Biochemist: The target is the bacterial UPF0251 protein A2168_05600: MPRPRHCRRVARLPEANYYKPRGVPLSVLEEVMLTVDEFEAIRLTDLEGLYQADAAEKMNISRQTLGRILESAHKKIADALVHGKALLIKGGPIEINTEVSENAPPQRFGPGRRGEERGRGRCRRGPRGAGN

The starting nanobody, numbered sequentially along its chain, is: QVQLQESGGGLVQAGGSLRLSCTTSGLTFDEYILSWFRQAPGEEREFVGAINVSVELTDYADSVKGRFTISRDNAKNTFYLQMNSLKTEDTAVYYCAARRINYGYRERLRFYWGQGTQVTVSS

The two are predicted to dock like this:
């Protein structure tokens, strides 16, 4: 059975999470989901200008994983802009970096009630490995 | 299997109000765009309004803005079209529709349709 991915550290959730083109009726508006870890990777590297190794360290992931996240994020953003799609920022195997904000709520699922399914898409919290 | 069924159509005088219901099965509201369309005799089916529940966004045709409102009741698996200040030009068969939100996959949009309910606005 494959192991769940480790949580990817992000500084905070985005303030705005939905962007759409004007003039496209909602009934036919296509959507792209940019996950919160993809959003964070773009922020750290493309906006803040950190080298990928430094951004990966901040996100508690390997440089290899960051590279894959960025490739996916760039394709999604390009798809949304080129084809006039809505961009929703949501999800991903993330946790909020508590060292950056004492009041930020953690991004994790707690244990379910007895008999409930565990939180699907939940990432593992714990000591850092090679990054993931 | 996704199914949609309209109800609440009928005859109403101009200036009046009517609420249409769309009862659904086989779908989860926050995974779909829920829509209303209408078709008058001899005309093409036209967009009336839609809601994306997951981001709390509504969109309406210019001809109905300010007069029509979409709402939903998740517990009853039903969404509504409240039609106020009705005009004779609003006379049509009204259809509810749903399409799945498709994140990042290159699929054609697939709509599921109700059977339609007649709304007649008399002067």
């Amino acid at each position: 059975m494959p192991r769940p991915r480790h949580c990817r550290r992000v500084a905070r959730l985005p303030e705005a999470n939905y962007y759409k083109p004007r003039g496209v009726p909602l009934s036919v508006l296509e959507e792209v989901m940019l996950t919160v870890d993809e959003f964070e990777a773009i922020r750290l590297t493309d906006l803040e200008g950190l080298y990928q190794a430094d951004a990966a360290e901040k996100m508690n992931i390997s440089r290899q994983t960051l590279g894959r996240i960025l490739e996916s994020a760039h394709k999604k953003i390009a798809d949304a802009l080129v084809h006039g799609k809505a961009l929703l920022i949501k999800g991903g195997p993330i946790e909020i970096n508590t060292e950056v904000s004492e009041n930020a709520p953690p991004q994790r699922f707690g244990p379910g009630r007895r008999g409930e399914e565990r939180g699907r898409g939940r990432c593992r919290r714990g000591p850092r490995g090679a990054g993931n | 299997q996704v199914q949609l069924q309209e109800s609440g159509g009928g005859l109403v005088q101009a200036g009046g109000s009517l609420r249409l219901s769309c009862t659904t099965s086989g779908l989860t509201f926050d995974e779909y765009i829920l829509s209303w369309f209408r078709q008058a005799p001899g005309e093409e089916r036209e967009f009336v309004g839609a809601i994306n529940v997951s981001v709390e966004l509504t969109d309406y045709a210019d001809s109905v803005k300010g007069r029509f409102t979409i709402s939903r009741d998740n517990a009853k698996n039903t969404f509504y079209l409240q039609m106020n200040s009705l005009k004779t030009e609003d006379t049509a068969v009204y259809y509810c529709a749903a399409r799945r939100i498709n994140y990042g996959y290159r699929e054609r949009l697939r709509f599921y349709w109700g059977q339609g309910t007649q709304v007649t606005v008399s002067s």

Structural biologist: All structures and outcomes here come from computational predictions of the interface, not from measurements.

Biochemist: If we introduce A50V and R99H, should we expect the binder to improve?

Structural biologist: No, expect a steep decline, with no reliable pose. In CDR2, A50 rests against target L26. In CDR3, R99 hydrogen-bonds to the backbone of target L26, S27 and L29 and forms a salt bridge with target E31. Histidine probably lacks the reach and charge for that, though valine may share the blame.

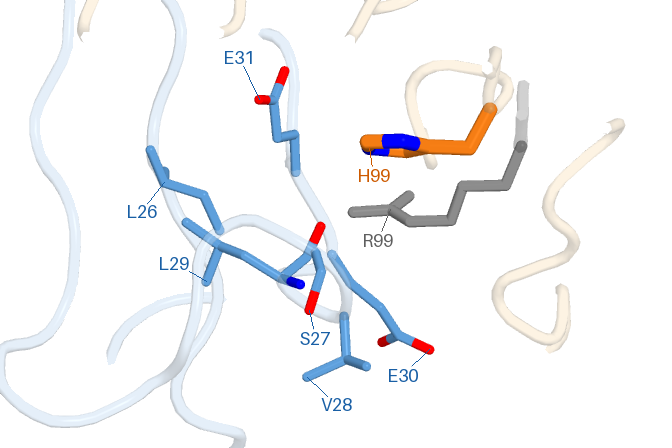
R99H near target L26, S27, L29 and E31, with the old side chain gray, the new one orange and target residues blue. Throughout, dashed lines are the polar contacts of just the one model drawn; the text counts only contacts that most of the models share.

Biochemist: Do Y105R and L109F make the binder less effective?

Structural biologist: No, it is predicted to be more effective, and this becomes the parent sequence. Both swaps are in CDR3, where position 105 has no stable contact before or after. F109 keeps leucine's contacts with target V28 and E30 and adds L29, so the broader ring may cover that loop better.

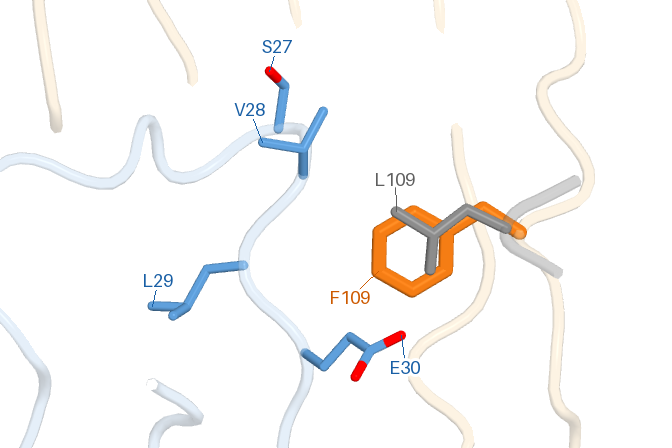
L109F beside target V28, L29 and E30.

Biochemist: How is binding affected by N52G, D59S and Y103A?

Structural biologist: Very negatively, in the prediction, and no dependable pose emerges. In the parent sequence, N52 and D59 of CDR2 touch target L26, with D59 also bonding to its backbone, while Y103 lies against target E31, M33 and L88. Shrinking all three probably removes too much support.

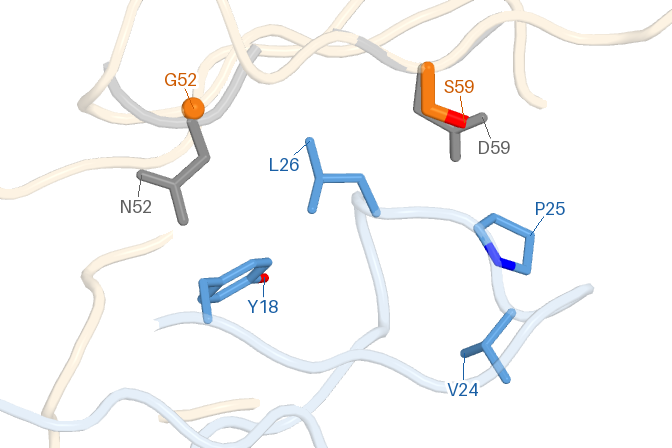
D59S and N52G, overlaid on the earlier pose, near target Y18, P25 and L26.

Biochemist: Does binding get worse or better with E31D, N52H, N102G and Y103S in the binder?

Structural biologist: Much better, the model says, so we carry all four forward. The pose shifts. H52 leaves target L26 to meet Y18 and hydrogen-bond to target E31. G102 and S103 bond to that glutamate through their backbones, replacing N102's glancing contact and Y103's packing. In CDR1, D31 only grazes target K90, but D30 gains a salt bridge to it. Binder I101 takes over target M33 and L88. Smaller residues may let CDR3 settle against the strand, but no swap can be credited alone.

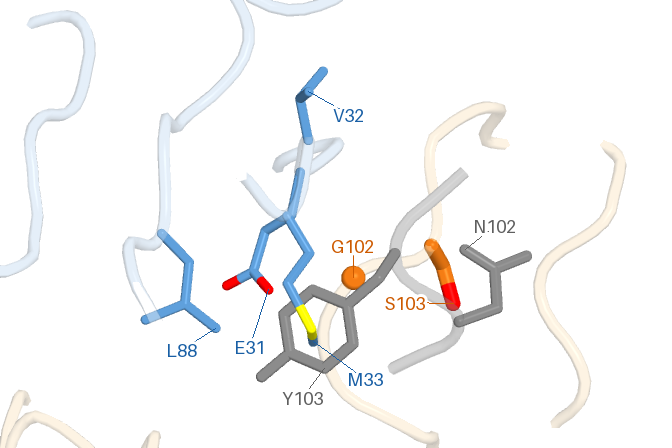
Y103S and N102G by target E31, M33 and L88.

Biochemist: Do T58M and D59V bring stronger binding than the parent sequence?

Structural biologist: No, predicted binding weakens sharply, and the pose is uncertain. T58 merely brushes target L26, whereas D59 contacts P25 and L26 and bonds to the L26 backbone. Valine's side chain cannot hydrogen-bond, which is the likelier problem.

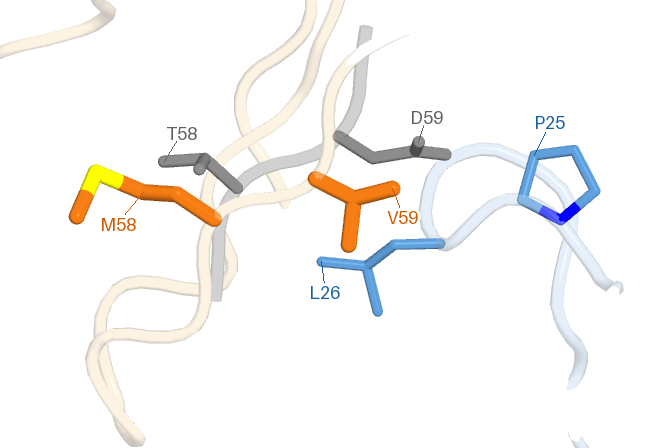
D59V and T58M near target P25 and L26.

Biochemist: Tell me what D31Y, A50K and I101A do to affinity.

Structural biologist: They lower predicted affinity greatly, and the binder sits differently. K50 bonds to the backbone of target L26 and L29 and pairs with target E31. But Y31 loses the slight contact with target K90, and A101 gives up isoleucine's packing against M33, L88 and K90. New polar bonds apparently don't make up for that.

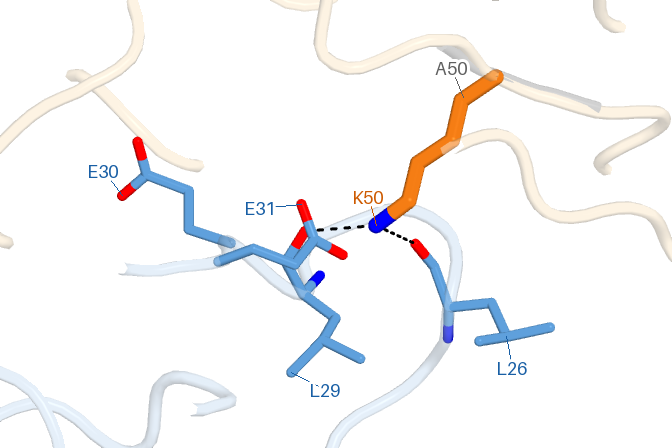
A50K, with the old binder overlaid on the new pose, near target L26, L29 and E31.

Biochemist: If we introduce V55A, G102L, S103N and G104T, should we expect improvement?

Structural biologist: No, expect a large decline, without a trustworthy pose. V55 in CDR2 leans on target Y18, G102 and S103 make backbone bonds to target E31, and G104 makes one to K85. Larger side chains may deny CDR3 that shape, while alanine offers Y18 less surface.

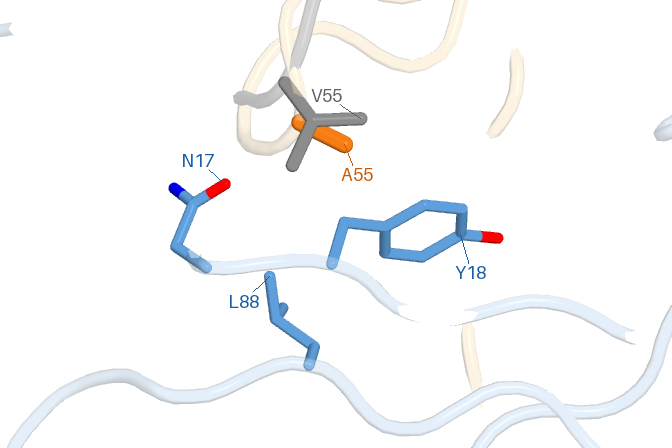
V55A near target N17, Y18 and L88.

Biochemist: Do T58S, G102S and F111W make the binder less effective?

Structural biologist: Yes, far less, by prediction. Positions 58 and 111 stay marginal, but S102 loses glycine's backbone bond to target E31. The pose moves, breaking D30's salt bridge with target K90 and I101's contacts with M33 and L88. Even serine may be too large here.

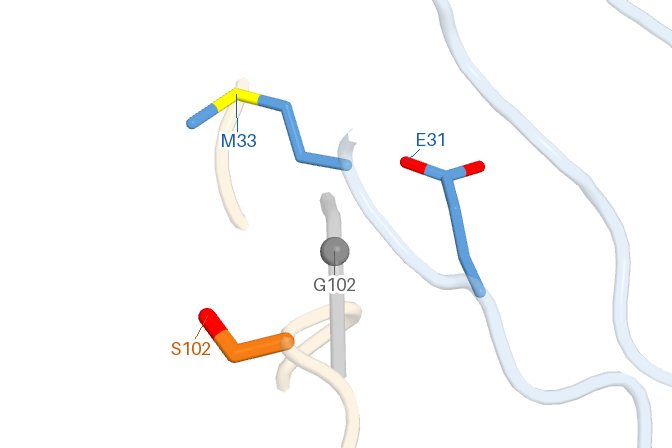
G102S beside target E31 and M33.

Biochemist: How is binding affected by A50L, R99I and I101L?

Structural biologist: Very negatively, as modelled. L50 adds target S27 to its L26 contact, but I99 loses arginine's bonds to the loop backbone, and L101 only skims target E31, M33 and L88. The backbone bonds from binder S103 and G104 also vanish, suggesting that CDR3 is seated less well.

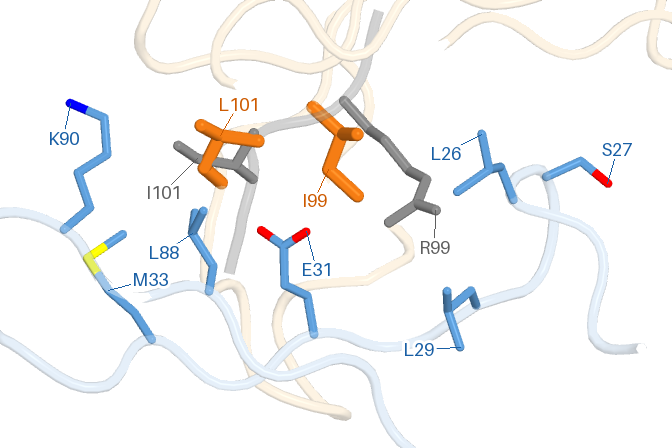
I101L and R99I near target L26, L29, M33, L88 and K90.

Biochemist: Is binding worse or better with R99P, G102N, G104D and F109G?

Structural biologist: Much worse, most likely, and the model finds no convincing pose. The swaps alter residues that bond to target L26, L29, E31 and K85, and remove the ring lying on V28 and E30. Proline also constrains the backbone, so several causes are plausible.

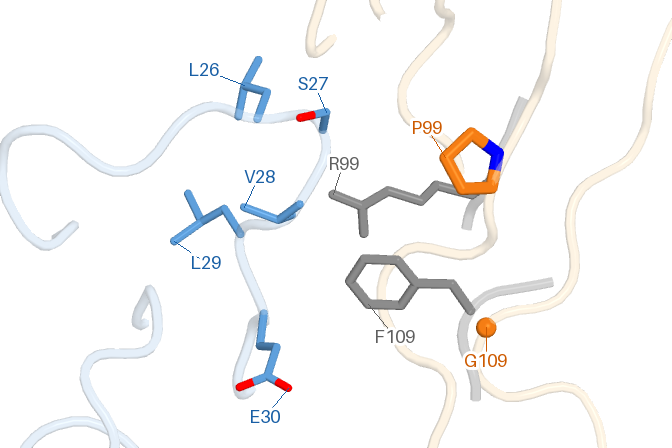
R99P and F109G, overlaid on the earlier pose, along target L26 to E30.

Biochemist: Do D59G and G102A bring stronger binding?

Structural biologist: No, computed binding falls steeply, and the placement is unreliable. Glycine at 59 has no side chain to bond to target L26, and a methyl at 102 may disturb the backbone's approach to target E31. Either could be responsible.

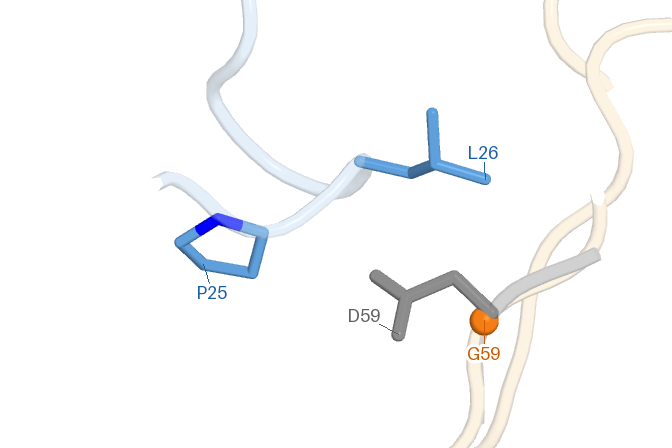
D59G near target P25 and L26.

Biochemist: Tell me what T58M, S103R, G104R and F109V do to affinity.

Structural biologist: They are predicted to lower it a great deal. M58 stays peripheral. R103 reaches target M33, but the backbone bonds from 103 and 104 to target E31 and K85 disappear, and V109 loses V28. The pose shifts, also costing the D30 salt bridge and much of I101's packing. Arginines may crowd this stretch.

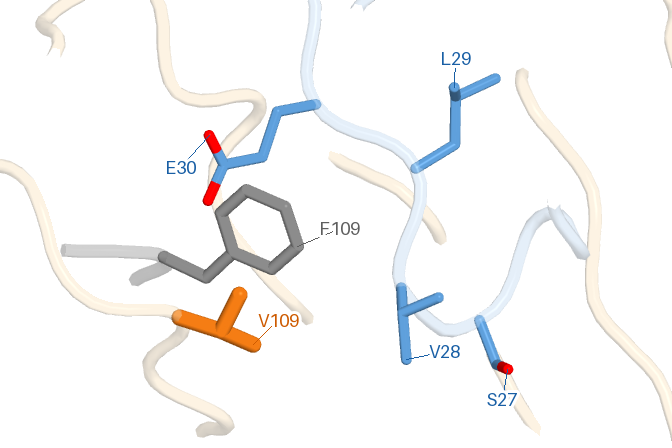
F109V beside target V28 and E30.

Biochemist: If we introduce G104A and R106N, should we expect improvement?

Structural biologist: No, expect a large drop. G104's backbone bond to target K85 goes, as do R106's packing and hydrogen bonds with target V28 and E30. Neither replacement holds a contact, and asparagine is probably too short to stand in for arginine.

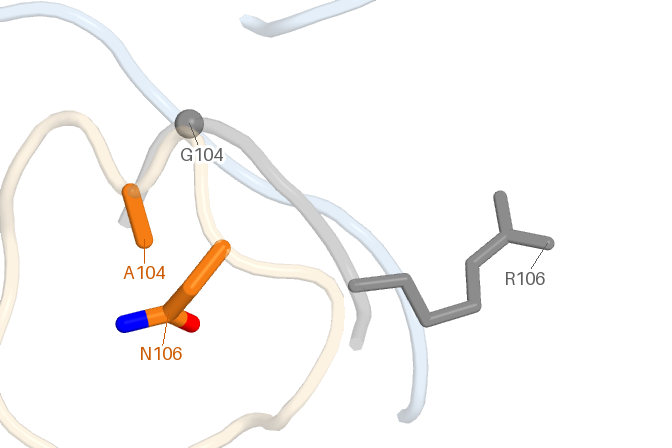
R106N and G104A, with the old binder overlaid on the new pose and no target residue near enough to draw.

Biochemist: Do A50L, E56D and I101V make the binder less effective?

Structural biologist: No, more effective in the prediction, and this is the new parent sequence. L50 reaches both L26 and S27 on the target, V101 keeps L88 and K90 while releasing M33, and D56 stays out of contact. Binder D31 gains a salt bridge to K90, although R99 loses its backbone bonds. A50L also appeared in a poor variant, so its effect may depend on its companions.

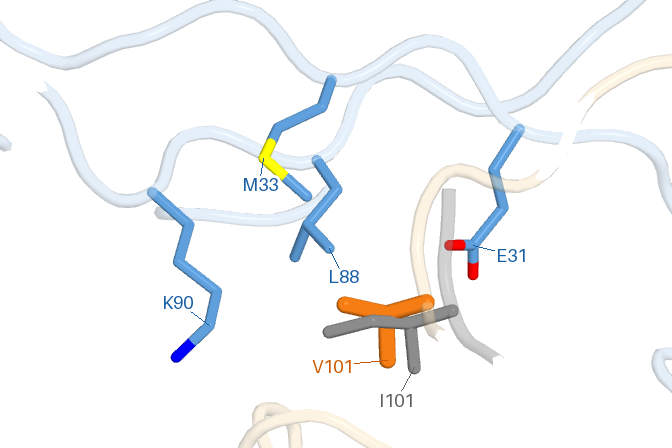
I101V near target M33, L88 and K90.

Biochemist: How is binding affected by D30N and F111Y?

Structural biologist: It isn't, really, as modelled, so the parent sequence stays. N30 loses the salt bridge to target K90, and Y111 just grazes S27. Neighbouring binder D31 may be enough to partner the lysine.

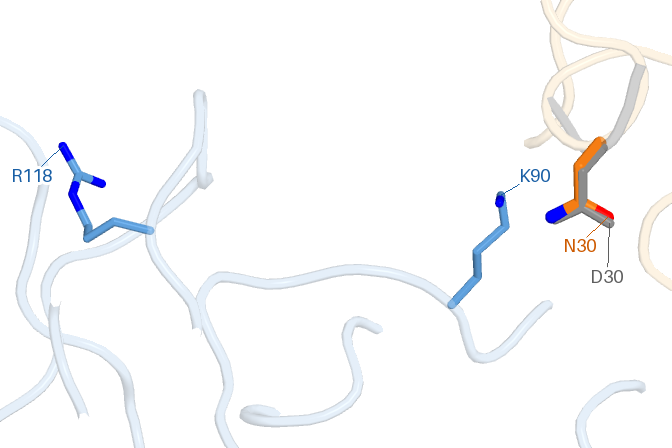
D30N near target K90 and R118.

Biochemist: Is binding worse or better with V101Y, G102K, S103R and R106V?

Structural biologist: Far worse, most likely, with no credible pose. Three bulky residues replace small ones facing target L88, K90 and E31, and valine replaces the arginine resting on V28. Crowding could outweigh any attraction between the new positive charges and target E31.

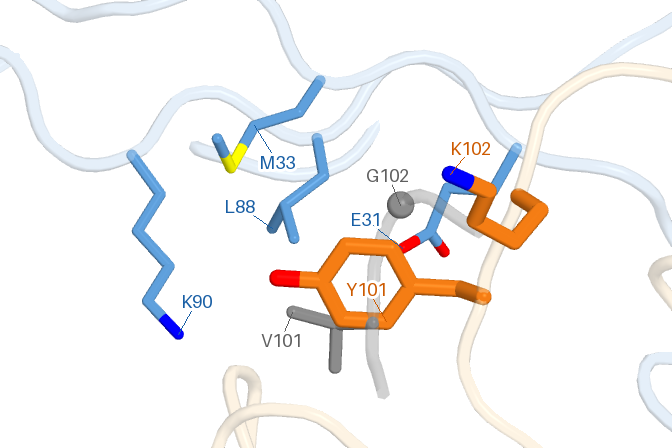
V101Y and G102K near target E31, M33, L88 and K90.

Biochemist: Do V55T, R106K and F109L bring stronger binding?

Structural biologist: No, predicted binding weakens greatly. T55 still meets target Y18, and binder S54 gains a backbone bond to N17. But K106 and L109 both lose target V28, which suggests that keeping the charge or hydrophobicity is not enough there.

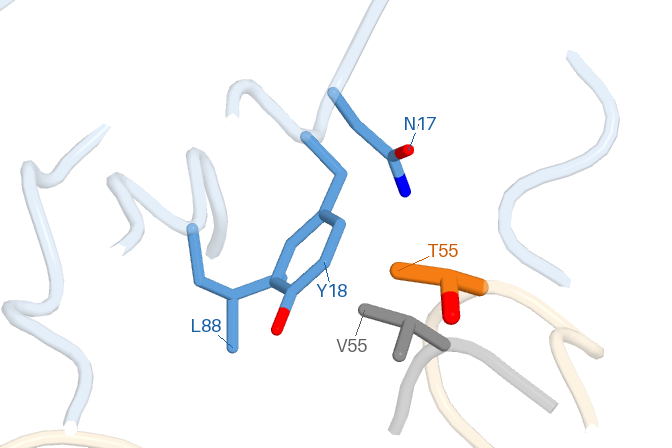
V55T near target N17, Y18 and L88.

Biochemist: Which design comes out best, and what does this target want?

Structural biologist: The parent sequence from the A50L, E56D and I101V step, which is predicted to bind far better than the start: QVQLQESGGGLVQAGGSLRLSCTTSGLTFDDYILSWFRQAPGEEREFVGLIHVSVDLTDYADSVKGRFTISRDNAKNTFYLQMNSLKTEDTAVYYCAARRVGSGRRERFRFYWGQGTQVTVSS

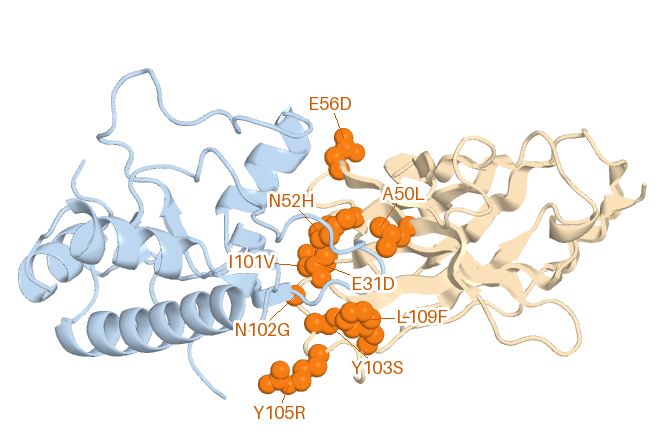
The whole final complex, with the target pale blue, the binder pale orange and side chains that differ from the start as orange spheres.

Structural biologist: The predictions favor covering the target's L26 to V28 loop with binder F47, L50, L57, R106 and F109, and keeping D59 to hydrogen-bond to its backbone. Target Y18 takes packing from V55, L57 and H52, which also bonds to target E31. Target L88 and K90 suit a compact, branched hydrophobic residue at 101, and K90 pairs with acidic CDR1 residues, though D30 seems dispensable beside D31.

They also favor a small G102, S103, G104 stretch that brings the backbone up to target E31. They argue against adding bulk there, removing D59, or shrinking R106 and F109. Replacing R99 also looks risky, although it has no steady contact in the final model. Since every swap comes with others, these preferences remain inferences.